The starting design is an antibody Fv that sits against the helices, strands and loops of its target, a PTS EIIA type-2 domain-containing protein. Nothing here is measured: every structure and every effect on binding is a model's prediction.

Target: MKHDQLFNIYKEQNFSSKEEILTFLSKESCKYTGISNIEFKNEILKREEQGSIEIAPGVLLPHFESSSFIKSKIFILPIKPEIKEWNEEIQNVHLVIAILLKTDEDSSIKQKITQFTRKLADDDYLDRLMNAETKNNN

Starting design: VH: QVQLQQWGAGLLKPSETLSLTCAVYGGSLNNVILSWIRQPPGKGLEWIGEIGELGIINYNPSLKSRVTMSVDTSKNQFSLKVSSVTAADTAVYFCARRPIVSPEKLVWGKGTTVTVSS VL: QSVLTQPPSASGTPGQRVSISCSGSSSNIGSDNVWWYQQLPGTAPKLLIFHNNKRPSGVPDRFSGSKSGTSASLAISGLRSEDEADYYCAATDVSTVSEVFGTGTKVTVL

The predicted pose of the binder on its target:
């Protein structure tokens, strides 16, 4: 079991709703970072109140920083088949990327998160994440 | 159409702190990268730093000890401070904004000329 | 501190092709995408090429970019008087997670 990895890619999950995705992310977040399920869901809702988490059509980037995380994680969820409706403004969701930043995180980890977010501008990189061809999943 | 308007003190004495502000019109600070770039007279472009969506800041290593960047979400603005200025900090300073995933939508401010007296 | 190296100047007559080289290293151009900016006199830079060879909407197709190994190139075909400007390449240095600009090339239209 690899505990130091920043990235978890979850292929072949079957999701039919926003609630199923948030429940899954909550469970995985609790497992790897120690945040409670209730706190995770509250932080995601708080982030959505600050502005849309949709960064491209059908691509969501829920993210927040918390002192409740024992370490940072990036969770990557290709969604097949897509979720038709996430909320009134967000439709046809096919990729969810959650970034969980530990408060006072090491600069080397922050740099890896920065490099990752810069790559999200590359359509070829997004296609690789969707097609499950990456070597860095669990 | 997103537009950037920037301002700040244009004439400084050595050892003072440079302070610049950039306001975003026609767009939000949500899901964007916010940057500062400078250009000394007759010279090339130098990246100063950027603020990402999570508030993660990366500075040019050569300037890191003297630079502070910040965001004011209530005003839709972001700012640059450079402490302990010298004549070497004389430059035109630009702010820039782009969406995380749409690099072609990058917008620059018009620039602010900062002169540090010798 | 890394920097991308460009020729300081290039020139051509209207209708000619001008190419501008950009030399970097494995930690920047060799590991990440290249950007090109045009800066007309007295103005802010304008994005010309992103991701090595892609043009934003409104940039003429006579501007083209390429990348090979640790080097990149911008080509301007069918040179016009309005192309007289400074041109900068840029890339991320992945070792420092910083943006680095090229030294700049002044293009003169004769």
């Amino acid at each position: 079991m690899k505990h130091d990895q920043l990235f978890n890619i979850y292929k072949e999950q079957n999701f039919s709703s926003k609630e199923e995705i948030l429940t899954f992310l909550s469970k995985e977040s609790c497992k790897y970072t120690g945040i409670s399920n209730i706190e995770f869901k509250n932080e995601i809702l708080k982030r959505e109140e600050q502005g849309s988490i949709e960064i491209a059509p059908g691509v969501l980037l829920p993210h927040f920083e918390s002192s409740s995380f024992i370490k940072s994680k990036i969770f990557i969820l290709p969604i097949k088949p897509e979720i038709k409706e996430w909320n009134e403004e967000i439709q046809n969701v096919h990729l969810v990327i959650a970034i969980l930043l530990k408060t006072d995180e090491d600069s080397s980890i922050k740099q890896k998160i920065t490099q990752f977010t810069r790559k999200l501008a590359d359509d070829d990189y997004l296609d690789r994440l969707m097609n499950a061809e990456t070597k860095n999943n669990n | 159409q997103v537009q950037l308007q920037q301002w700040g003190a244009g004439l400084l004495k050595p050892s003072e702190t440079l302070s610049l502000t950039c306001a975003v019109y026609g767009g939000s600070l949500n899901n964007v990268i916010l940057s500062w770039i400078r250009q000394p007279p007759g010279k090339g472009l130098e990246w100063i730093g950027e603020i990402g969506e999570l508030g993660i800041i990366n500075y040019n290593p050569s300037l890191k000890s003297r630079v502070t960047m910040s965001v004011d979400t209530s005003k839709n603005q972001f700012s640059l401070k450079v402490s302990s200025v010298t004549a070497a900090d004389t430059a035109v300073y630009f702010c820039a904004r782009r969406p995380i995933v749409s690099p072609e939508k990058l917008v620059w401010g018009k620039g602010t000329t900062v002169t540090v007296s010798s | 501190q890394s920097v991308l190296t460009q020729p300081p100047s290039a020139s051509g007559t209207p209708g000619q092709r001008v190419s501008i080289s950009c030399s970097g290293s494995s930690s920047n151009i060799g590991s990440d995408n290249v950007w090109w900016y045009q800066q007309l006199p007295g103005t802010a830079p304008k994005l010309l090429i992103f991701h090595n060879n892609k043009r934003p909407s409104g940039v003429p197709d006579r501007f083209s970019g390429s990348k090979s190994g640790t080097s990149a190139s911008l080509a301007i075909s069918g040179l016009r008087s309005e192309d007289e400007a400074d041109y900068y390449c840029a890339a991320t240095d992945v070792s420092t997670v910083s943006e680095v600009f090229g030294t700049g090339t002044k293009v003169t239209v004769l």

Numbering is sequential along each chain. Binder residues are marked heavy or light, and all others are the target's.

Heavy Leu54 and heavy Ile56, in CDR-H2, cover a largely hydrophobic patch that includes Phe64, Ile99, Leu101 and Ile113. Heavy Val101, in CDR-H3, rests on Ile55, Ala56 and Leu120. Heavy Asn30 and heavy Asn31 hydrogen-bond to Arg47, while heavy Glu50 forms a salt bridge with Arg118. The light chain meets the helix bearing Gln111, Thr114 and Gln115, and reaches Asp122. Each step edits the parent, meaning the best design so far.

## Step 1: light 51

Problem: Is predicted binding better after light His51→Tyr, or not?

Solution: It is worse, so the parent stays. In CDR-L2, histidine lies against Ala121 and Asp122. Tyrosine keeps both contacts and adds a hydrogen bond to the Arg118 backbone, so the contacts do not explain the loss.

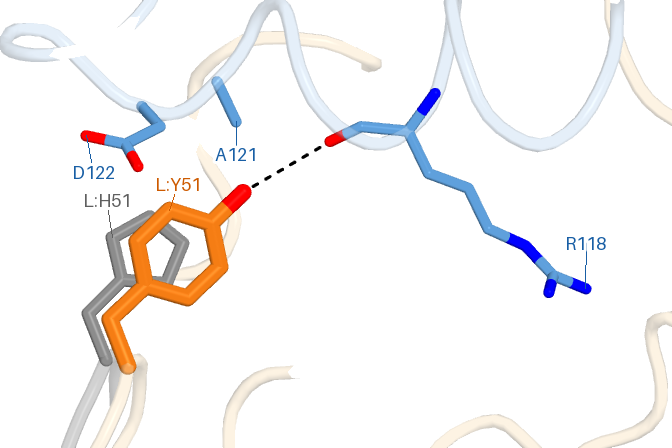
Light His51→Tyr beside Arg118, Ala121 and Asp122, with the old side chain gray, the new one orange and target residues blue. The close-ups each come from a single predicted structure, whose polar contacts are dashed; the description keeps to bonds found in a majority of the models.

## Step 2: heavy 100 and light 51

Problem: Do heavy Ile100→Asn and light His51→Lys make the modelled binder stickier?

Solution: No, far less sticky, and both are dropped. Heavy Ile100 grazes Leu61, Thr117, Leu120 and Ala121, whereas asparagine grazes only Ala121. Lysine trades histidine's packing for a hydrogen bond to the Ala121 backbone, and heavy Asn30 leaves Arg47, Gly51 and Ser52 for Gln50. Putting a polar group near leucines may be costly, but neither edit is tested alone.

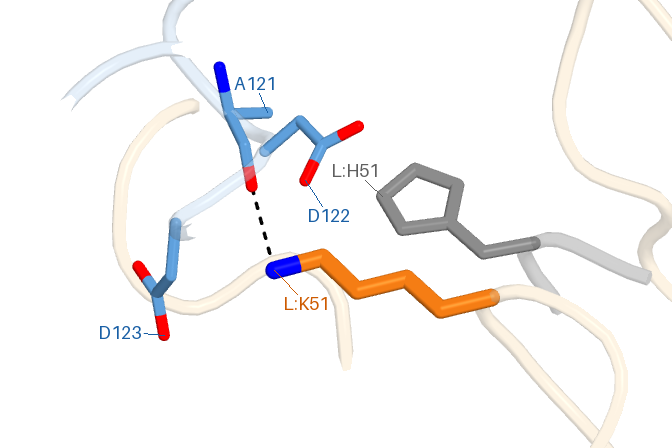
Light His51→Lys with Ala121, Asp122 and Asp123.

## Step 3: heavy 54

Problem: Should we expect heavy Leu54→Trp to bind worse than the parent?

Solution: Yes, far worse, so leucine stays. It nestles among His63, Phe64, Ile99 and Leu101. Tryptophan reaches Leu61, Ile113 and Thr117 and hydrogen-bonds to His63, but gives up Phe64 and Leu101, while heavy Val101 loses Leu120. The large ring probably cannot sit where leucine does.

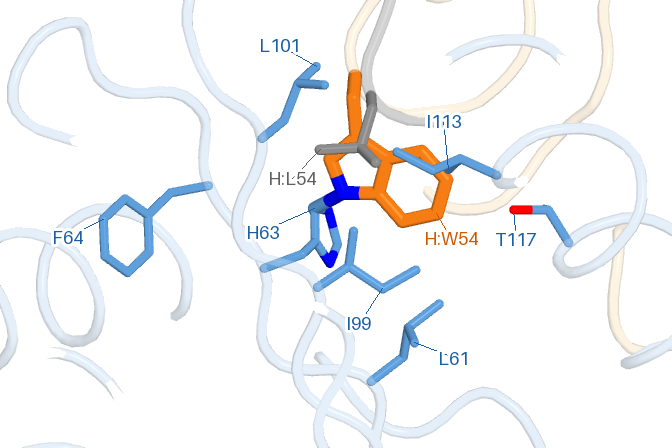
Heavy Leu54→Trp among His63, Phe64, Ile99, Leu101 and Ile113.

## Step 4: light 98

Problem: Does predicted binding improve after light Ser98→Glu?

Solution: No, it is about unchanged, and the parent stays. Serine only brushes Arg118, and glutamate finds no lasting partner. A charge with nothing to pair with seems to add little.

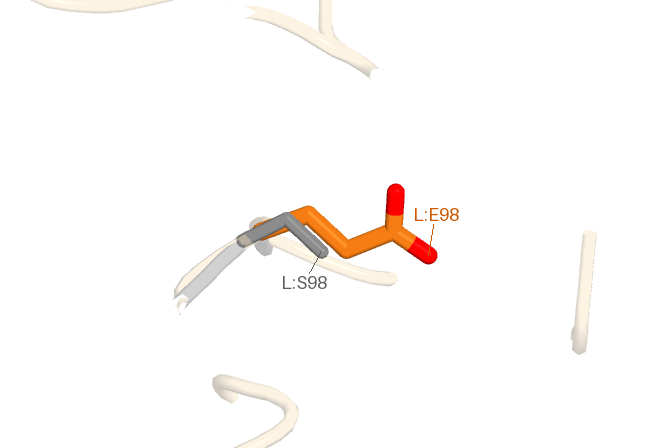
Light Ser98→Glu, with no target residue near enough to draw.

## Step 5: light 51 and 92

Problem: Are light His51→Phe and light Thr92→Asp predicted to make the binder stickier?

Solution: No, about equally sticky, and neither is kept. Phenylalanine meets Ala121 and Asp122 as histidine does. Aspartate turns threonine's faint contact with Arg118 into packing and a salt bridge, and heavy Ile100 gains Thr117. The edits may each be neutral, or they may cancel.

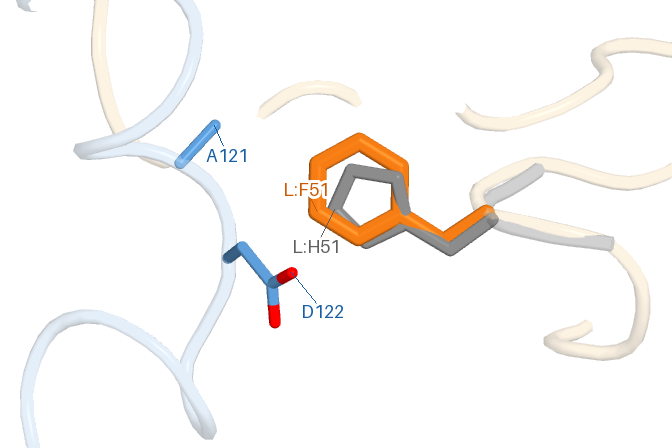
Light His51→Phe beside Ala121 and Asp122.

## Step 6: light 33

Problem: Is light Asn33→Tyr expected to bind worse than the parent?

Solution: No, about the same, and the parent stays. Asparagine, in CDR-L1, hardly reaches Asp122, while tyrosine leans on it and donates a hydrogen bond. That bond may merely replace one the aspartate makes with water.

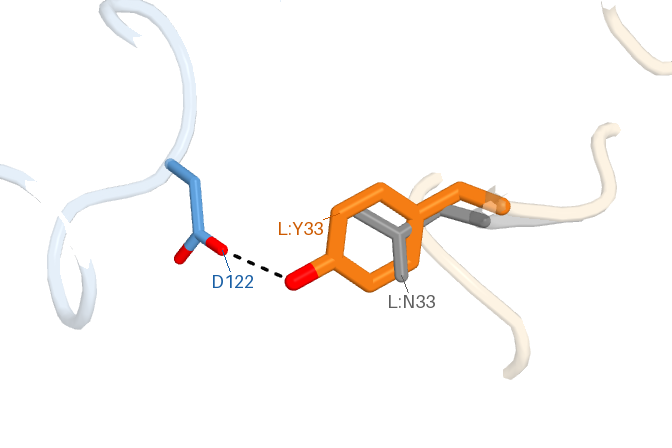
Light Asn33→Tyr next to Asp122.

## Step 7: heavy 101

Problem: Is computed binding better after heavy Val101→Leu, or not?

Solution: It is far worse, so valine stays. Leucine retains Ile55, Ala56 and Leu120 and adds Ala121, while heavy Asn30 loses Arg47, Gly51 and Ser52. The longer side chain may crowd a snug site and shift the binder, although the contacts do not establish the cause.

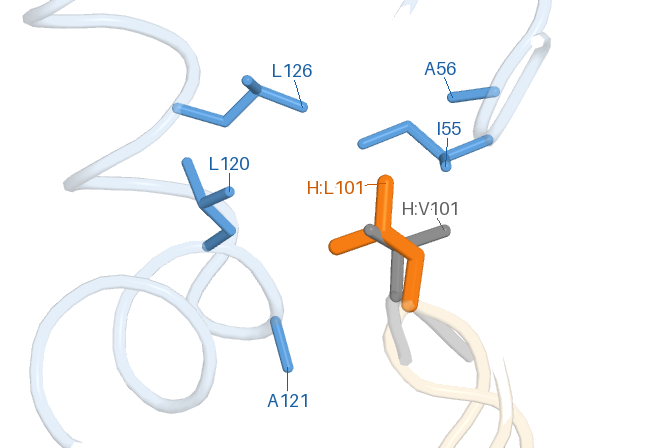
Heavy Val101→Leu among Ile55, Ala56, Leu120 and Ala121.

## Step 8: light 97

Problem: Does light Val97→Gly make the modelled binder stickier?

Solution: No, about equally sticky, so the parent stands. Valine lies across Gln111, Thr114 and Gln115, while glycine only skims that helix. The light Thr96 backbone gains a hydrogen bond to Gln111 and heavy Ile100 meets Thr117, which may compensate.

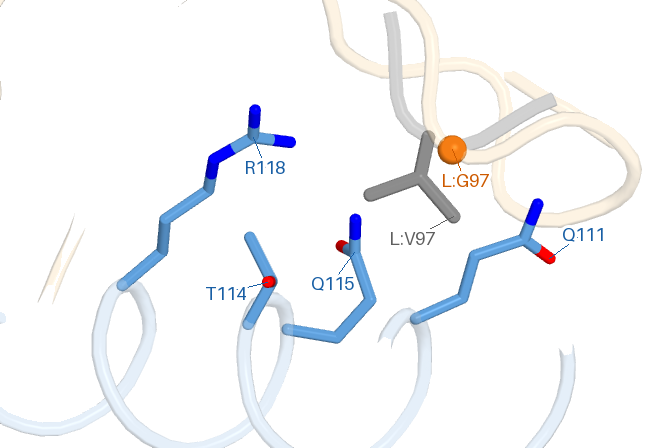
Light Val97→Gly facing Gln111, Thr114, Gln115 and Arg118.

## Step 9: light 92

Problem: Should we expect light Thr92→Trp to bind worse than the parent?

Solution: No, it is predicted to bind better, and becomes the parent. Threonine, in CDR-L3, scarcely reaches Arg118, whereas tryptophan lies against both Thr114 and Arg118. Covering this helix with a broad ring apparently outweighs the costs: light Val94 loses its backbone hydrogen bond to Gln115, light Val97 leaves Thr114 and Gln115, and heavy Arg98 nears the like-charged Arg118.

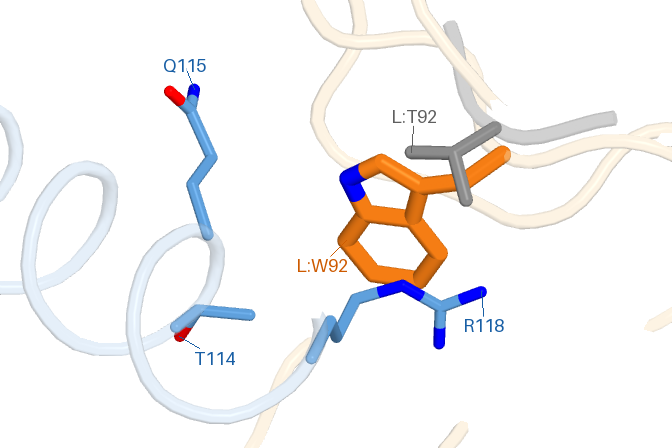
Light Thr92→Trp with Thr114, Gln115 and Arg118.

## Step 10: light 94

Problem: Is predicted binding better after light Val94→Ser?

Solution: No, it is essentially unchanged, and valine stays. Serine loosens valine's contact with Gln115, and heavy Val101 loses Ala121, suggesting that neither contact carries much weight.

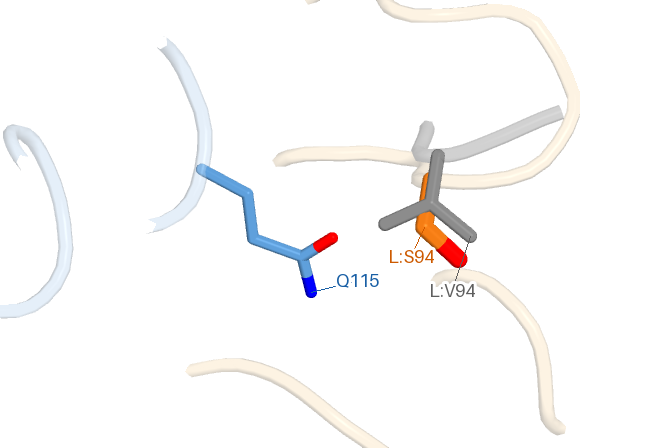
Light Val94→Ser beside Gln115.

## Step 11: heavy 56

Problem: Is heavy Ile56→Trp predicted to make the binder stickier?

Solution: No, far less sticky, and it is dropped. Both side chains touch Leu101, Lys110 and Ile113, but with tryptophan, heavy Leu54 loses Phe64 and heavy Asn58 loses its hydrogen bond to Thr114. The extra bulk probably displaces its neighbours, despite new contacts elsewhere.

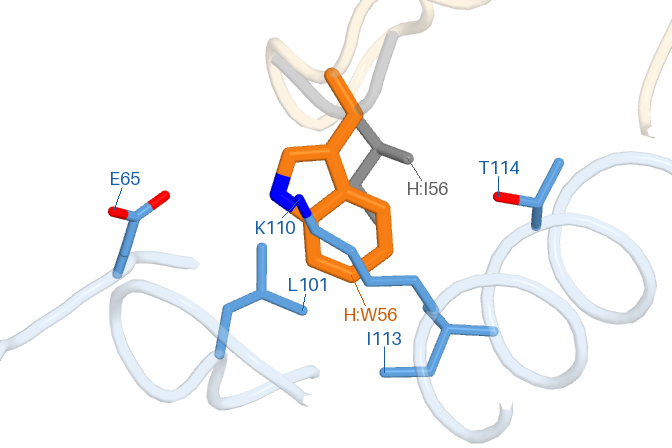
Heavy Ile56→Trp among Leu101, Lys110, Ile113 and Thr114.

## Step 12: heavy 33 and 56

Problem: Is a variant with heavy Ile33→Leu and heavy Ile56→Tyr expected to bind worse than the parent?

Solution: Yes, far worse, and neither edit is kept. Either residue at heavy 33 only brushes Arg118. Tyrosine keeps Leu101 and Ile113 but loses Lys110. Step 11 makes the aromatic ring the likelier cause, though this pair cannot prove it.

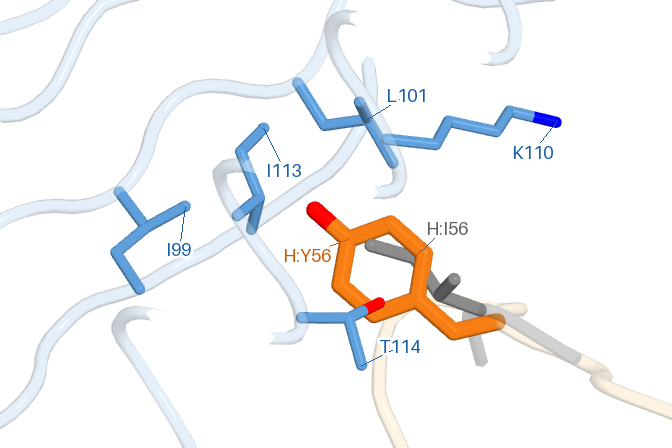
Heavy Ile56→Tyr with Ile99, Leu101, Lys110 and Ile113.

## Step 13: light 51

Problem: Is computed binding better after light His51→Asn, or not?

Solution: Better, yes, and this becomes the parent. Histidine's packing against Ala121 gives way to a hydrogen bond to that residue's backbone. Light Asn33 now hydrogen-bonds to Asp122, and heavy Ile100 settles on Leu120. Lysine also bonds to this backbone in step 2, so the benefit may owe something to asparagine's small size letting its neighbours approach.

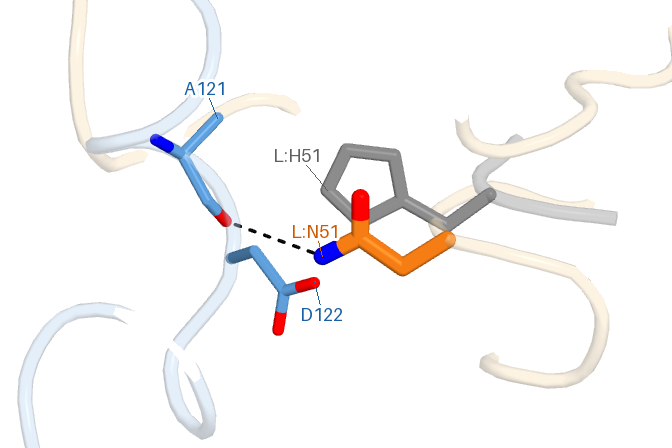
Light His51→Asn beside Ala121 and Asp122.

## Step 14: heavy 53 and 58

Problem: Do heavy Glu53→Leu and heavy Asn58→Gln make the modelled binder stickier?

Solution: Yes, stickier, and both are carried forward. The parent's glutamate lies against Leu61 and Thr117 and hydrogen-bonds to His63. Leucine packs against all three, perhaps sparing the cost of burying a charge. Glutamine keeps asparagine's hydrogen bond to Thr114 and adds packing with Gln111 and Thr114, while light Trp92 gains a hydrogen bond to Gln115. The credit belongs to the pair.

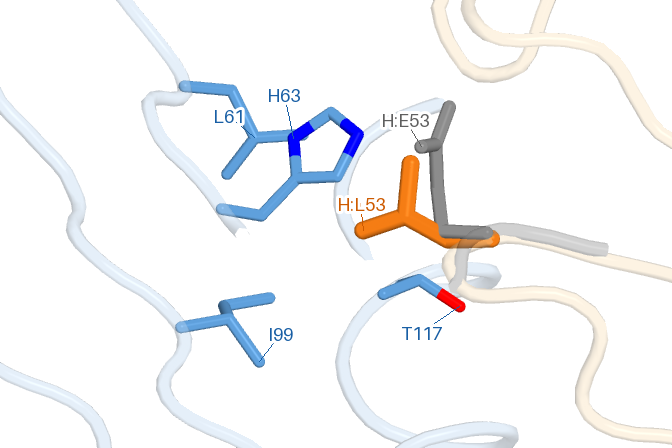
Heavy Glu53→Leu among Leu61, His63, Ile99 and Thr117.

## Step 15: heavy 31

Problem: Should we expect heavy Asn31→Ile to bind worse than the parent?

Solution: No, about the same, and the parent stays. Asparagine, in CDR-H1, hydrogen-bonds to Arg47 and the Ser52 backbone and touches Ile55. Isoleucine instead packs against the target's Ile53, Ile55 and His63, apparently an even trade.

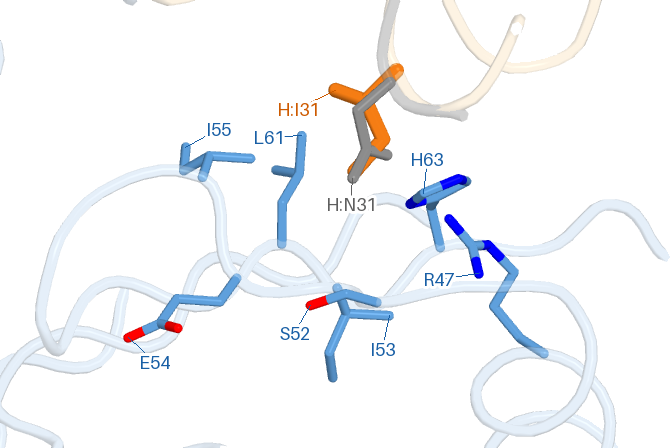
Heavy Asn31→Ile with target Arg47, Ser52, Ile53, Ile55 and His63.

## Step 16: heavy 31

Problem: Does predicted binding improve after heavy Asn31→Thr?

Solution: No, it is about unchanged, so asparagine stays. Threonine keeps only Ile55, and heavy Asn30 exchanges Arg47, Gly51 and Ser52 for the Gln50 backbone. This loop's hydrogen bonds appear replaceable.

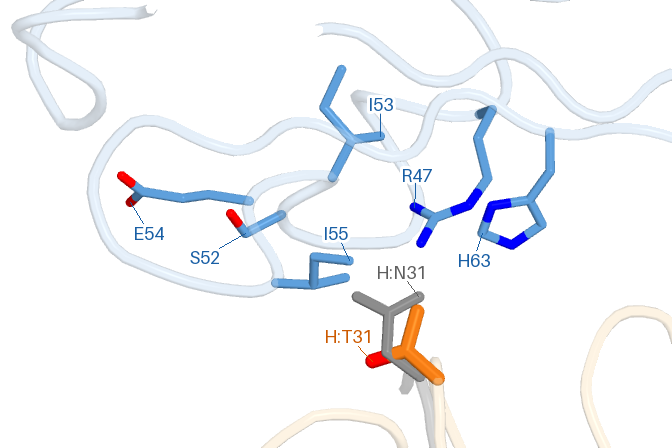
Heavy Asn31→Thr near Arg47, Ser52 and Ile55.

## Step 17: heavy 30 and light 94

Problem: Are heavy Asn30→Arg and light Val94→Leu predicted to make the binder stickier?

Solution: No, about equally sticky, and neither is kept. Arginine gives up asparagine's contacts with Arg47, Gly51 and Ser52, resting on Gln50 and bonding to its backbone while close to the positive Arg47. Leucine touches Gln115 as valine does, and heavy Val101 regains Ala56. Gains and losses may balance.

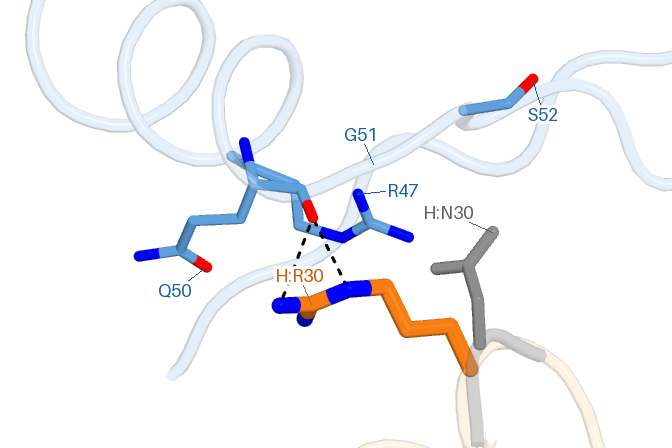
Heavy Asn30→Arg with Arg47, Gln50, Gly51 and Ser52.

## What this target wants

The best design comes from step 14 and carries light Thr92→Trp, light His51→Asn, heavy Glu53→Leu and heavy Asn58→Gln. It is predicted to bind far better than the start, with a confidently modelled interface.

Final design: VH: QVQLQQWGAGLLKPSETLSLTCAVYGGSLNNVILSWIRQPPGKGLEWIGEIGLLGIIQYNPSLKSRVTMSVDTSKNQFSLKVSSVTAADTAVYFCARRPIVSPEKLVWGKGTTVTVSS VL: QSVLTQPPSASGTPGQRVSISCSGSSSNIGSDNVWWYQQLPGTAPKLLIFNNNKRPSGVPDRFSGSKSGTSASLAISGLRSEDEADYYCAAWDVSTVSEVFGTGTKVTVL

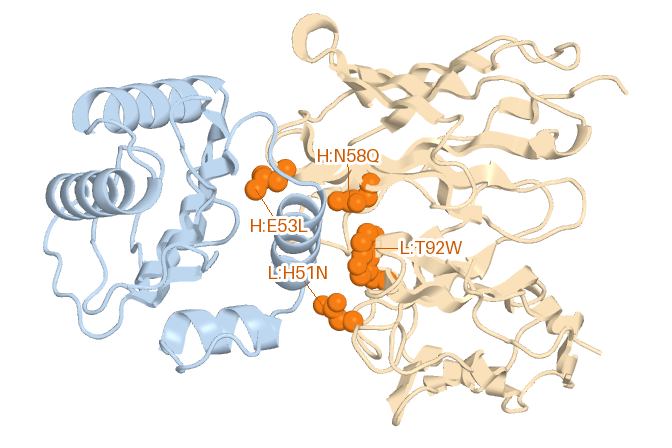
The whole final complex, with the target pale blue, the binder pale orange and side chains that differ from the start as orange spheres.

The predictions favor closely fitted aliphatic side chains on the target's hydrophobic surface: leucine at heavy 54, isoleucine at heavy 56 and valine at heavy 101. Leucine at heavy 53 is favored together with glutamine at heavy 58. On the light chain, they favor a broad tryptophan at 92 over Thr114 and Arg118, and a compact asparagine at 51 beside the Ala121 backbone. Heavy Glu50 and light Glu99 form salt bridges with Arg118, though no edit tests them.

Heavy 30 and 31 and light 33, 94, 97 and 98 tolerate the edits tried, and an added hydrogen bond or salt bridge does not ensure a predicted gain. The predictions argue against large aromatic rings at heavy 54 and 56, leucine at heavy 101, tyrosine at light 51, and asparagine at heavy 100 combined with lysine at light 51.